User: The target is a bacterial type I restriction endonuclease subunit S, possibly just one domain, and the binder is a 92-residue minibinder. How does the starting design sit?

Target: MRKLFADNLRKVRQAGGISQERLAELAGLRRTYIGSADRGERNISIDNIERIATALGLKPVDLVGRNKEC

Starting design: SKSALEIAKEIFQNMREMFQLHIEGRSPEAKRRYKEKKRRARELADELYNRLKREGNKRAIRILRRLSRAAFKNEVAAFNLILRLLDLLRAQ

Structure prediction before any mutation:
Amino acid sequence: MRKLFADNLRKVRQAGGISQERLAELAGLRRTYIGSADRGERNISIDNIERIATALGLKPVDLVGRNKEC
Amino acid sequence: SKSALEIAKEIFQNMREMFQLHIEGRSPEAKRRYKEKKRRARELADELYNRLKREGNKRAIRILRRLSRAAFKNEVAAFNLILRLLDLLRAQ
Repeated sequence: MRKLFADNLRKVRQAGGISQERLAELAGLRRTYIGSADRGERNISIDNIERIATALGLKPVDLVGRNKEC
Repeated sequence: SKSALEIAKEIFQNMREMFQLHIEGRSPEAKRRYKEKKRRARELADELYNRLKREGNKRAIRILRRLSRAAFKNEVAAFNLILRLLDLLRAQ
């Protein structure tokens, strides 16, 4: 989950052009938290997965699940 | 005339802008711009399809169809697919 979430988060954030700082602002989290999450260096709580998904206009399953359309 | 790669790059930039507008949320202006870009996305997809069909590029058409199904439903999948399509088109 940590690596799959980090990979999905990093890819969609970078492709969509959203900075770590902007995502932190939108999610109400510290930029350092987003940075470590992005790199897969942190276990992410369910509540924070939901905050991040909501900040990006996504569902949590889009970030924690395997994306079959790939 | 634009190449398939150039059209695909425009689709990617348009998707990025729509994603950012979606995140901005609920202002009437953001909603209007989102709808405008959604219409533009359909125009670009049709243009790319016609170009790929003329070129006989079946692999790219398959990816484009999968992108069309993912669009506006699963943005993670949609971004992965447009990036795959760009990689394919760059490789010739």

Reply: Binder helix 1 lays F19 and I23 against a hydrophobic patch around target I18 and L56, while its R16, Q20 and H22 hydrogen-bond to the target's backbone. Helix 4 sets V76 and F79 against target V12. Every structure and outcome here is computed, and none comes from a binding experiment. Each new design is built on the best design so far and compared with it, and only improvements carry forward.

User: What happens with I23->Q and A77->R?

Reply: Binder I23 rests against target I18, L26 and L56, and binder A77 against target E69. This design is predicted to bind far more weakly, with no reliable placement. A polar amide probably suits the hydrophobic patch poorly, though the bulky arginine may contribute.

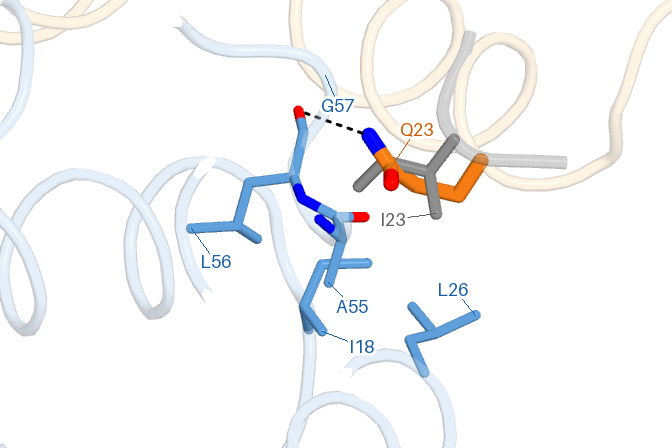
Binder I23->Q, with the old side chain gray, the new one orange, and target I18, L26 and L56 blue. Each close-up shows one of several predicted models, with close polar atoms joined by dashes; the discussion ignores those that don't recur across predictions.

User: And R16->H with V76->A?

Reply: Binder R16 hydrogen-bonds to the backbone of target A15, and V76 nestles among target V12, D62 and N67. The modelled interface deteriorates sharply, leaving the pose uncertain. Histidine may fall short of that backbone, and alanine may leave a cavity.

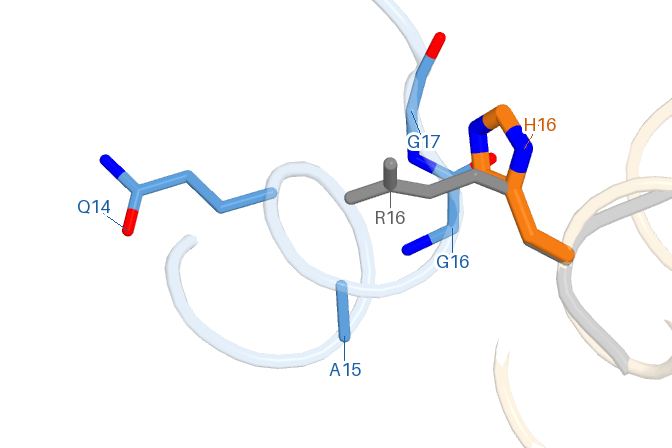
Binder R16->H, overlaid on the earlier pose, near target A15 and G16.

User: What if V76->A comes with E29->S?

Reply: Binder E29, on helix 2, has no lasting target contact, unlike V76. Again predicted binding is much weaker, and no dependable pose emerges. Suspicion therefore falls on losing valine's methyl groups, although that substitution is not isolated.

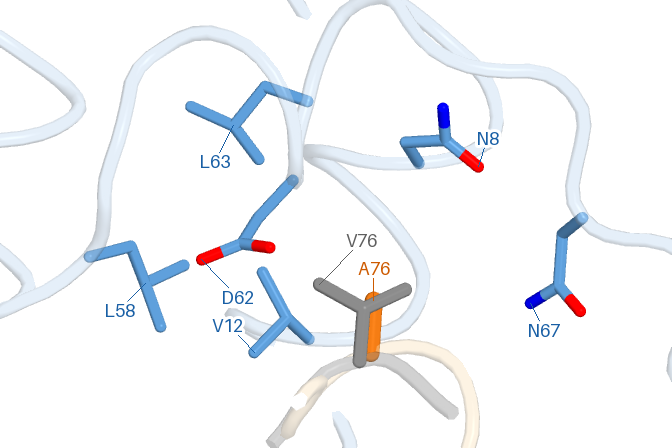
Binder V76->A among target V12, D62 and N67.

User: How about R66->Y and L81->Y?

Reply: Binder R66, on helix 3, hydrogen-bonds to the backbone of target E69 and C70, and L81 touches target E69. Predicted binding is about the same, so the starting design stays. Y66 leans on target C70, as binder R84 now does. Y81 hydrogen-bonds to the backbone of target K68 and E69 and touches E69 and C70, perhaps offsetting arginine's lost bonds.

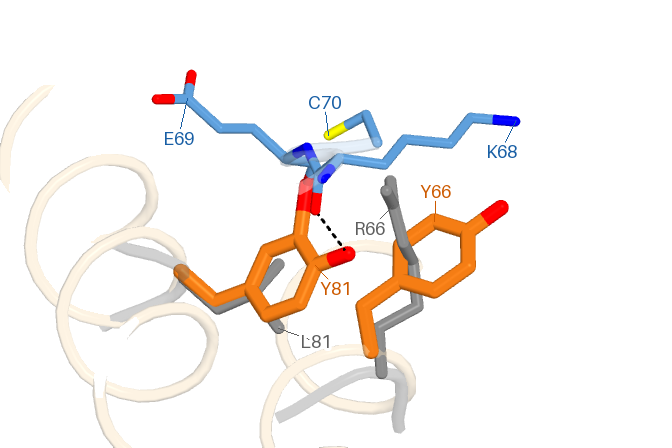
Binder R66->Y and L81->Y beside target K68, E69 and C70.

User: What do R66->K and N74->K do?

Reply: Binder R66 holds the target's terminal backbone, and N74, in a binder loop, hydrogen-bonds to target N67. The modelled interface deteriorates severely, and the new contacts are uncertain. Lysine may fail to reproduce the hydrogen-bond geometry at either position.

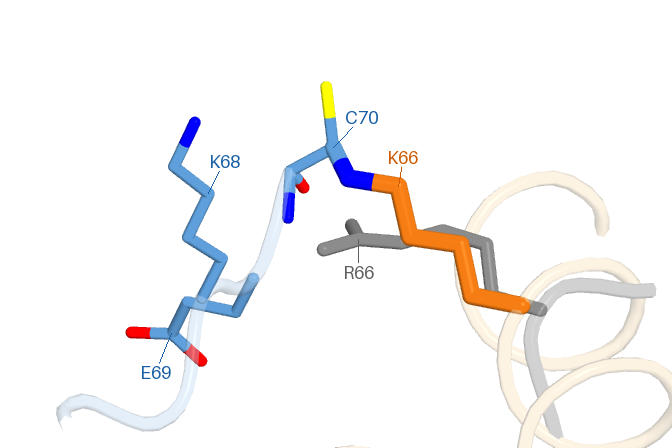
Binder R66->K near target E69 and C70.

User: And F19->M with V76->K?

Reply: Binder F19 covers target V12, G16, I18 and L56, and V76 also meets target V12. The design is predicted to bind much more weakly and has no trustworthy pose. Losing the broad ring, forcing a long charged chain into valine's place, or both could explain it.

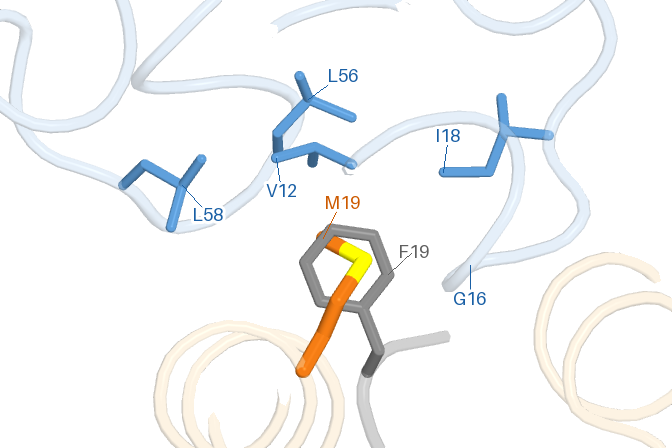
Binder F19->M against target V12, I18 and L56.

User: What about H22->K and R59->E?

Reply: Binder H22 touches target G57 and hydrogen-bonds to its backbone, while binder R59 has no regular target partner. The modelled interface is essentially unchanged, and neither substitution is kept. K22 retains the bond, suggesting that another donor can serve here, and E59 remains uninvolved.

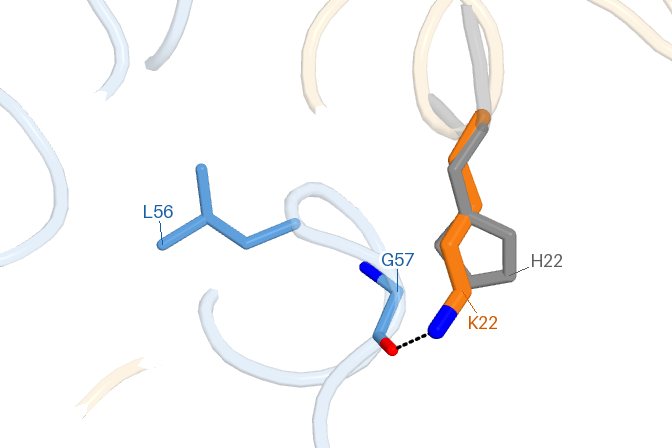
Binder H22->K beside target L56 and G57.

User: How do Q20->H and A70->V fare?

Reply: Binder Q20 hydrogen-bonds to the backbone of target G16 and G17 and touches I18, while binder A70 grazes target E69. This design is predicted to bind more tightly and becomes the best design so far. H20 keeps the G16 bond and I18 contact, and V70 has no steady partner. Binder N74 gains packing and a hydrogen bond with target D62, while F19 loses target V12. A small resettling may help, but neither substitution can be credited alone.

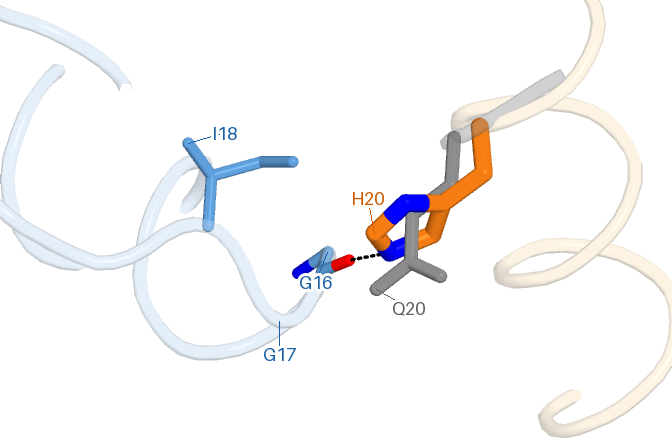
Binder Q20->H beside target G16, G17 and I18.

User: What follows from H20->W and I23->M?

Reply: Both binder residues touch target I18, with H20 also bonding to target G16 and I23 reaching target L26 and L56. The modelled interface deteriorates greatly, with no convincing placement. Tryptophan may crowd the target loop, and flexible methionine may fit less well than branched isoleucine.

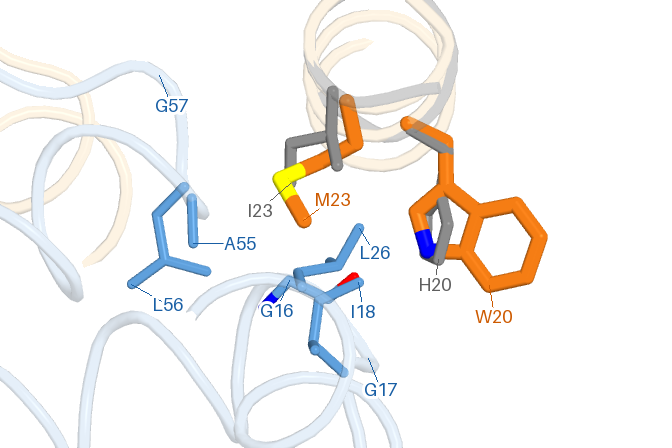
Binder H20->W and I23->M, overlaid on the earlier pose, near target G16, I18, L26 and L56.

User: And V76->A with L81->A?

Reply: Binder V76 now contacts target N8, V12, D62 and N67, and L81 meets target E69. Far weaker binding is predicted, and the pose is unresolved. Both substitutions shorten side chains, so lost packing is the likely cause.

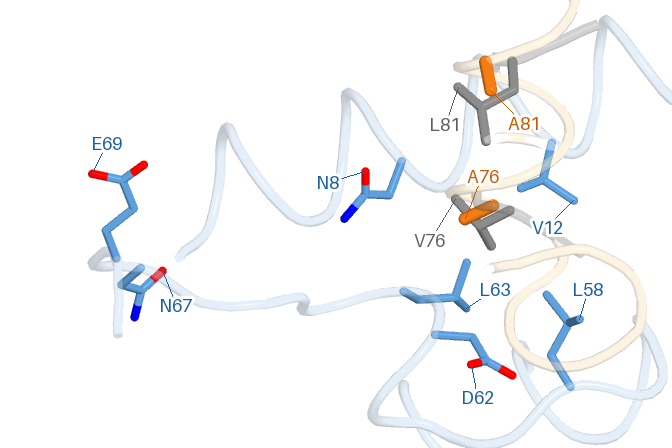
Binder V76->A and L81->A with target V12, D62, N67 and E69.

User: What about R16->K and V76->I?

Reply: Binder R16 bonds to the backbone of target A15 and touches G16, while V76 occupies its niche by target V12. The modelled interface deteriorates drastically, leaving no contacts to trust. The niche may demand valine's exact size, or lysine may be a poor stand-in for arginine.

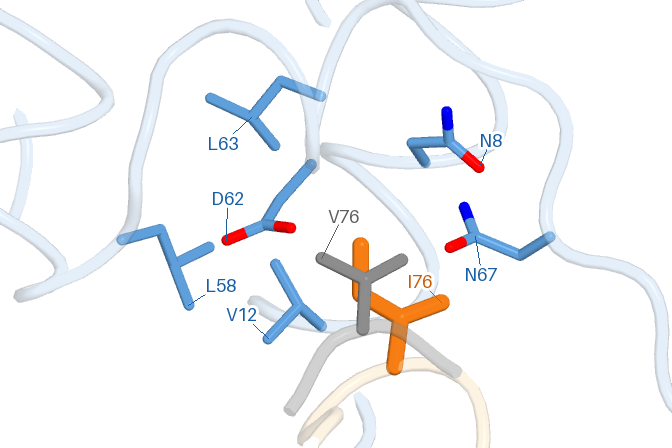
Binder V76->I among target N8, V12, D62 and N67.

User: How does E24->A with R66->M compare?

Reply: Binder E24 forms a salt bridge with target R22, and R66 now rests on target C70. The design is predicted to bind more weakly. M66 touches target E69 and C70, but A24 loses the bridge and binder N74 lets go of target D62. The added packing probably cannot replace those polar links.

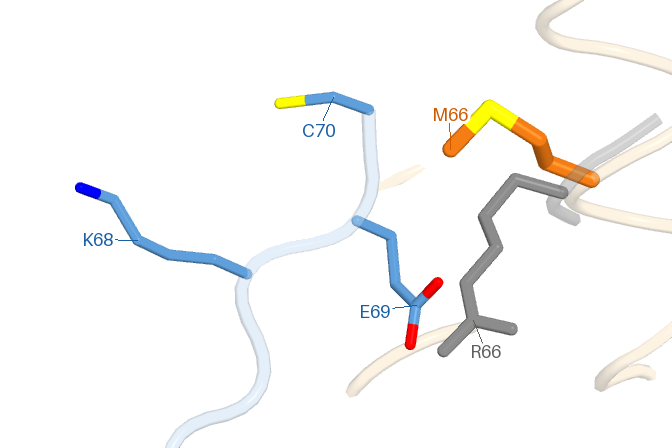
Binder R66->M near target E69 and C70.

User: And H22->M with K73->R?

Reply: Binder H22 bonds to target G57, and binder loop residue K73 makes a backbone hydrogen bond with target K59. Here the modelled interface deteriorates. M22 only brushes G57, and R73 skims target K59 and D62. Binder F19 regains target V12, but N74 loses its bond to target D62. The missing hydrogen bonds plausibly matter, since methionine's side chain has no donor.

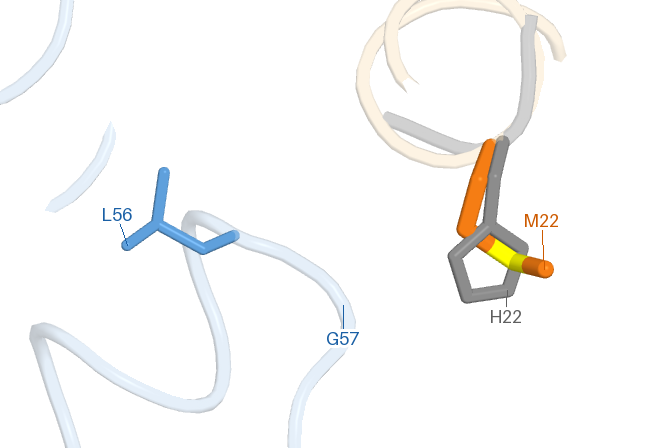
Binder H22->M beside target L56 and G57.

User: What do K31->R and N80->Q bring?

Reply: Binder K31 has no consistent target contact, and N80 only just reaches target K11 and N67. The modelled interface improves, making this the best design so far. Q80 hydrogen-bonds to target N8 and lies against K11 and C70, while binder R31 stays unengaged. Glutamine's extra reach is the likelier cause, though the two substitutions come together.

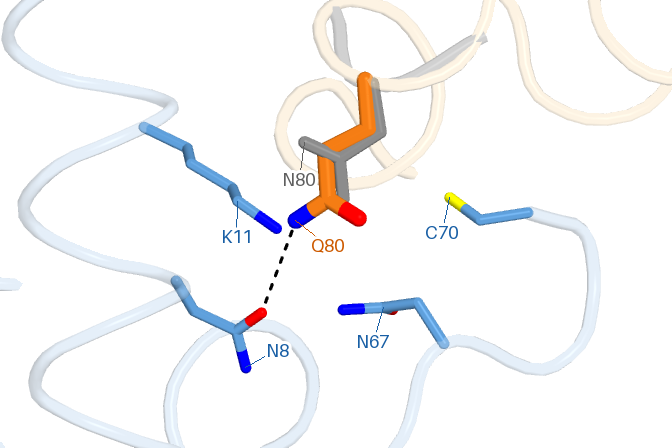
Binder N80->Q with target N8, K11, N67 and C70.

User: How about K53->R and E75->A?

Reply: Binder K53 lacks a stable target partner, and E75 lightly touches target V12 and L58. Predicted binding holds about level, so neither substitution carries forward. R53 and A75 behave much like their predecessors. Binder F12 loses target A15 and Q80 loses its bond to target N8, and the contacts do not explain why this costs so little.

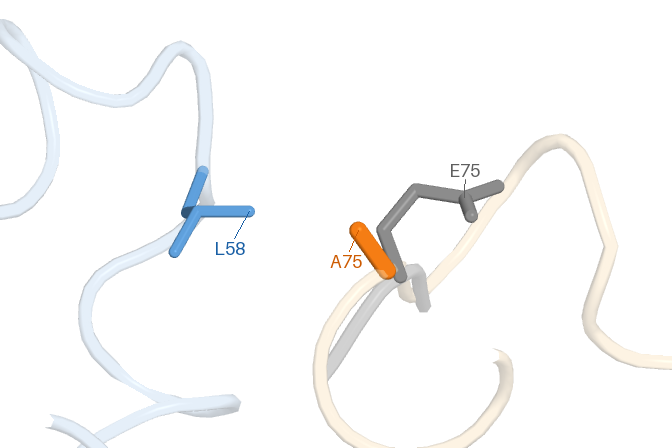
Binder E75->A beside target L58.

User: And V70->K with K73->D?

Reply: Binder V70 now lies against target E69, and K73 grazes target K59 and D62. This design is predicted to bind far more weakly. K70 still touches E69, and D73 gains a salt bridge and a backbone hydrogen bond with target K59. However, binder R69 loses its salt bridge to target E69, A77 its contact with target N67, and Q80 its bond to target N8. Binder E75 settles on target L58, close to negatively charged target D62. That repulsion and the lost contacts may outweigh the new bridge.

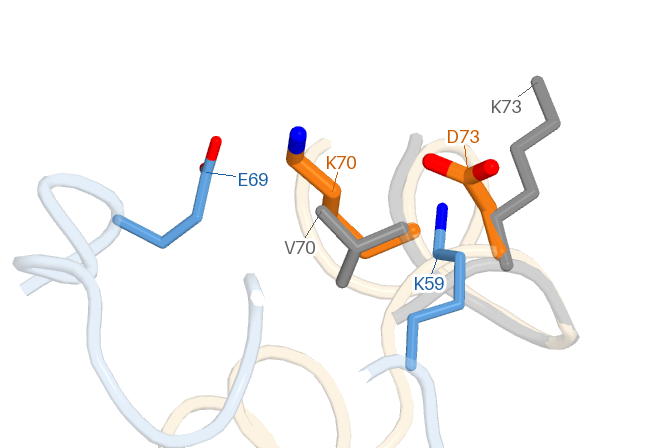
Binder K73->D and V70->K with target K59 and E69.

User: Which design is best overall?

Reply: The one carrying Q20->H, K31->R, A70->V and N80->Q. It has a confidently modelled interface and is predicted to bind far more tightly than the starting design.

Its sequence: SKSALEIAKEIFQNMREMFHLHIEGRSPEARRRYKEKKRRARELADELYNRLKREGNKRAIRILRRLSRVAFKNEVAAFQLILRLLDLLRAQ

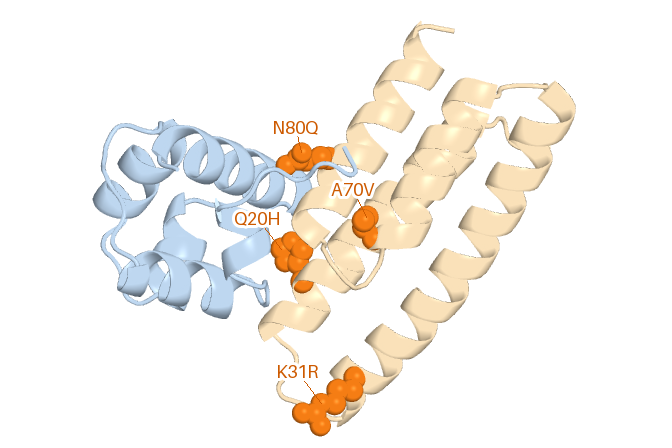
The whole final complex, with the target pale blue, the binder pale orange and the substituted side chains as orange spheres.

User: What does this target want from a binder?

Reply: The predictions favor a closely fitted hydrophobic center, with binder F19 and I23 on target I18 and L56, and binder V76 and F79 on target V12. Substitutions come in pairs, so individual roles are inferred, but the case for valine at 76 is strongest: every design replacing it is predicted to bind far more weakly.

Around that center, the predictions favor hydrogen-bond donors at binder 16, 20 and 22, facing the backbone of target A15, G16 and G57. They also favor amides at binder 74 and 80, with asparagine reaching target D62 and N67 and glutamine reaching target N8 and K11. Binder E24 and R69 supply opposite charges to target R22 and E69, and there appears to be room for tyrosines at binder 66 and 81.

On the binder, the predictions argue against resizing V76, replacing I23, removing the ring at 19, putting tryptophan at 20, dropping the donor at 22, and pairing K70 with D73.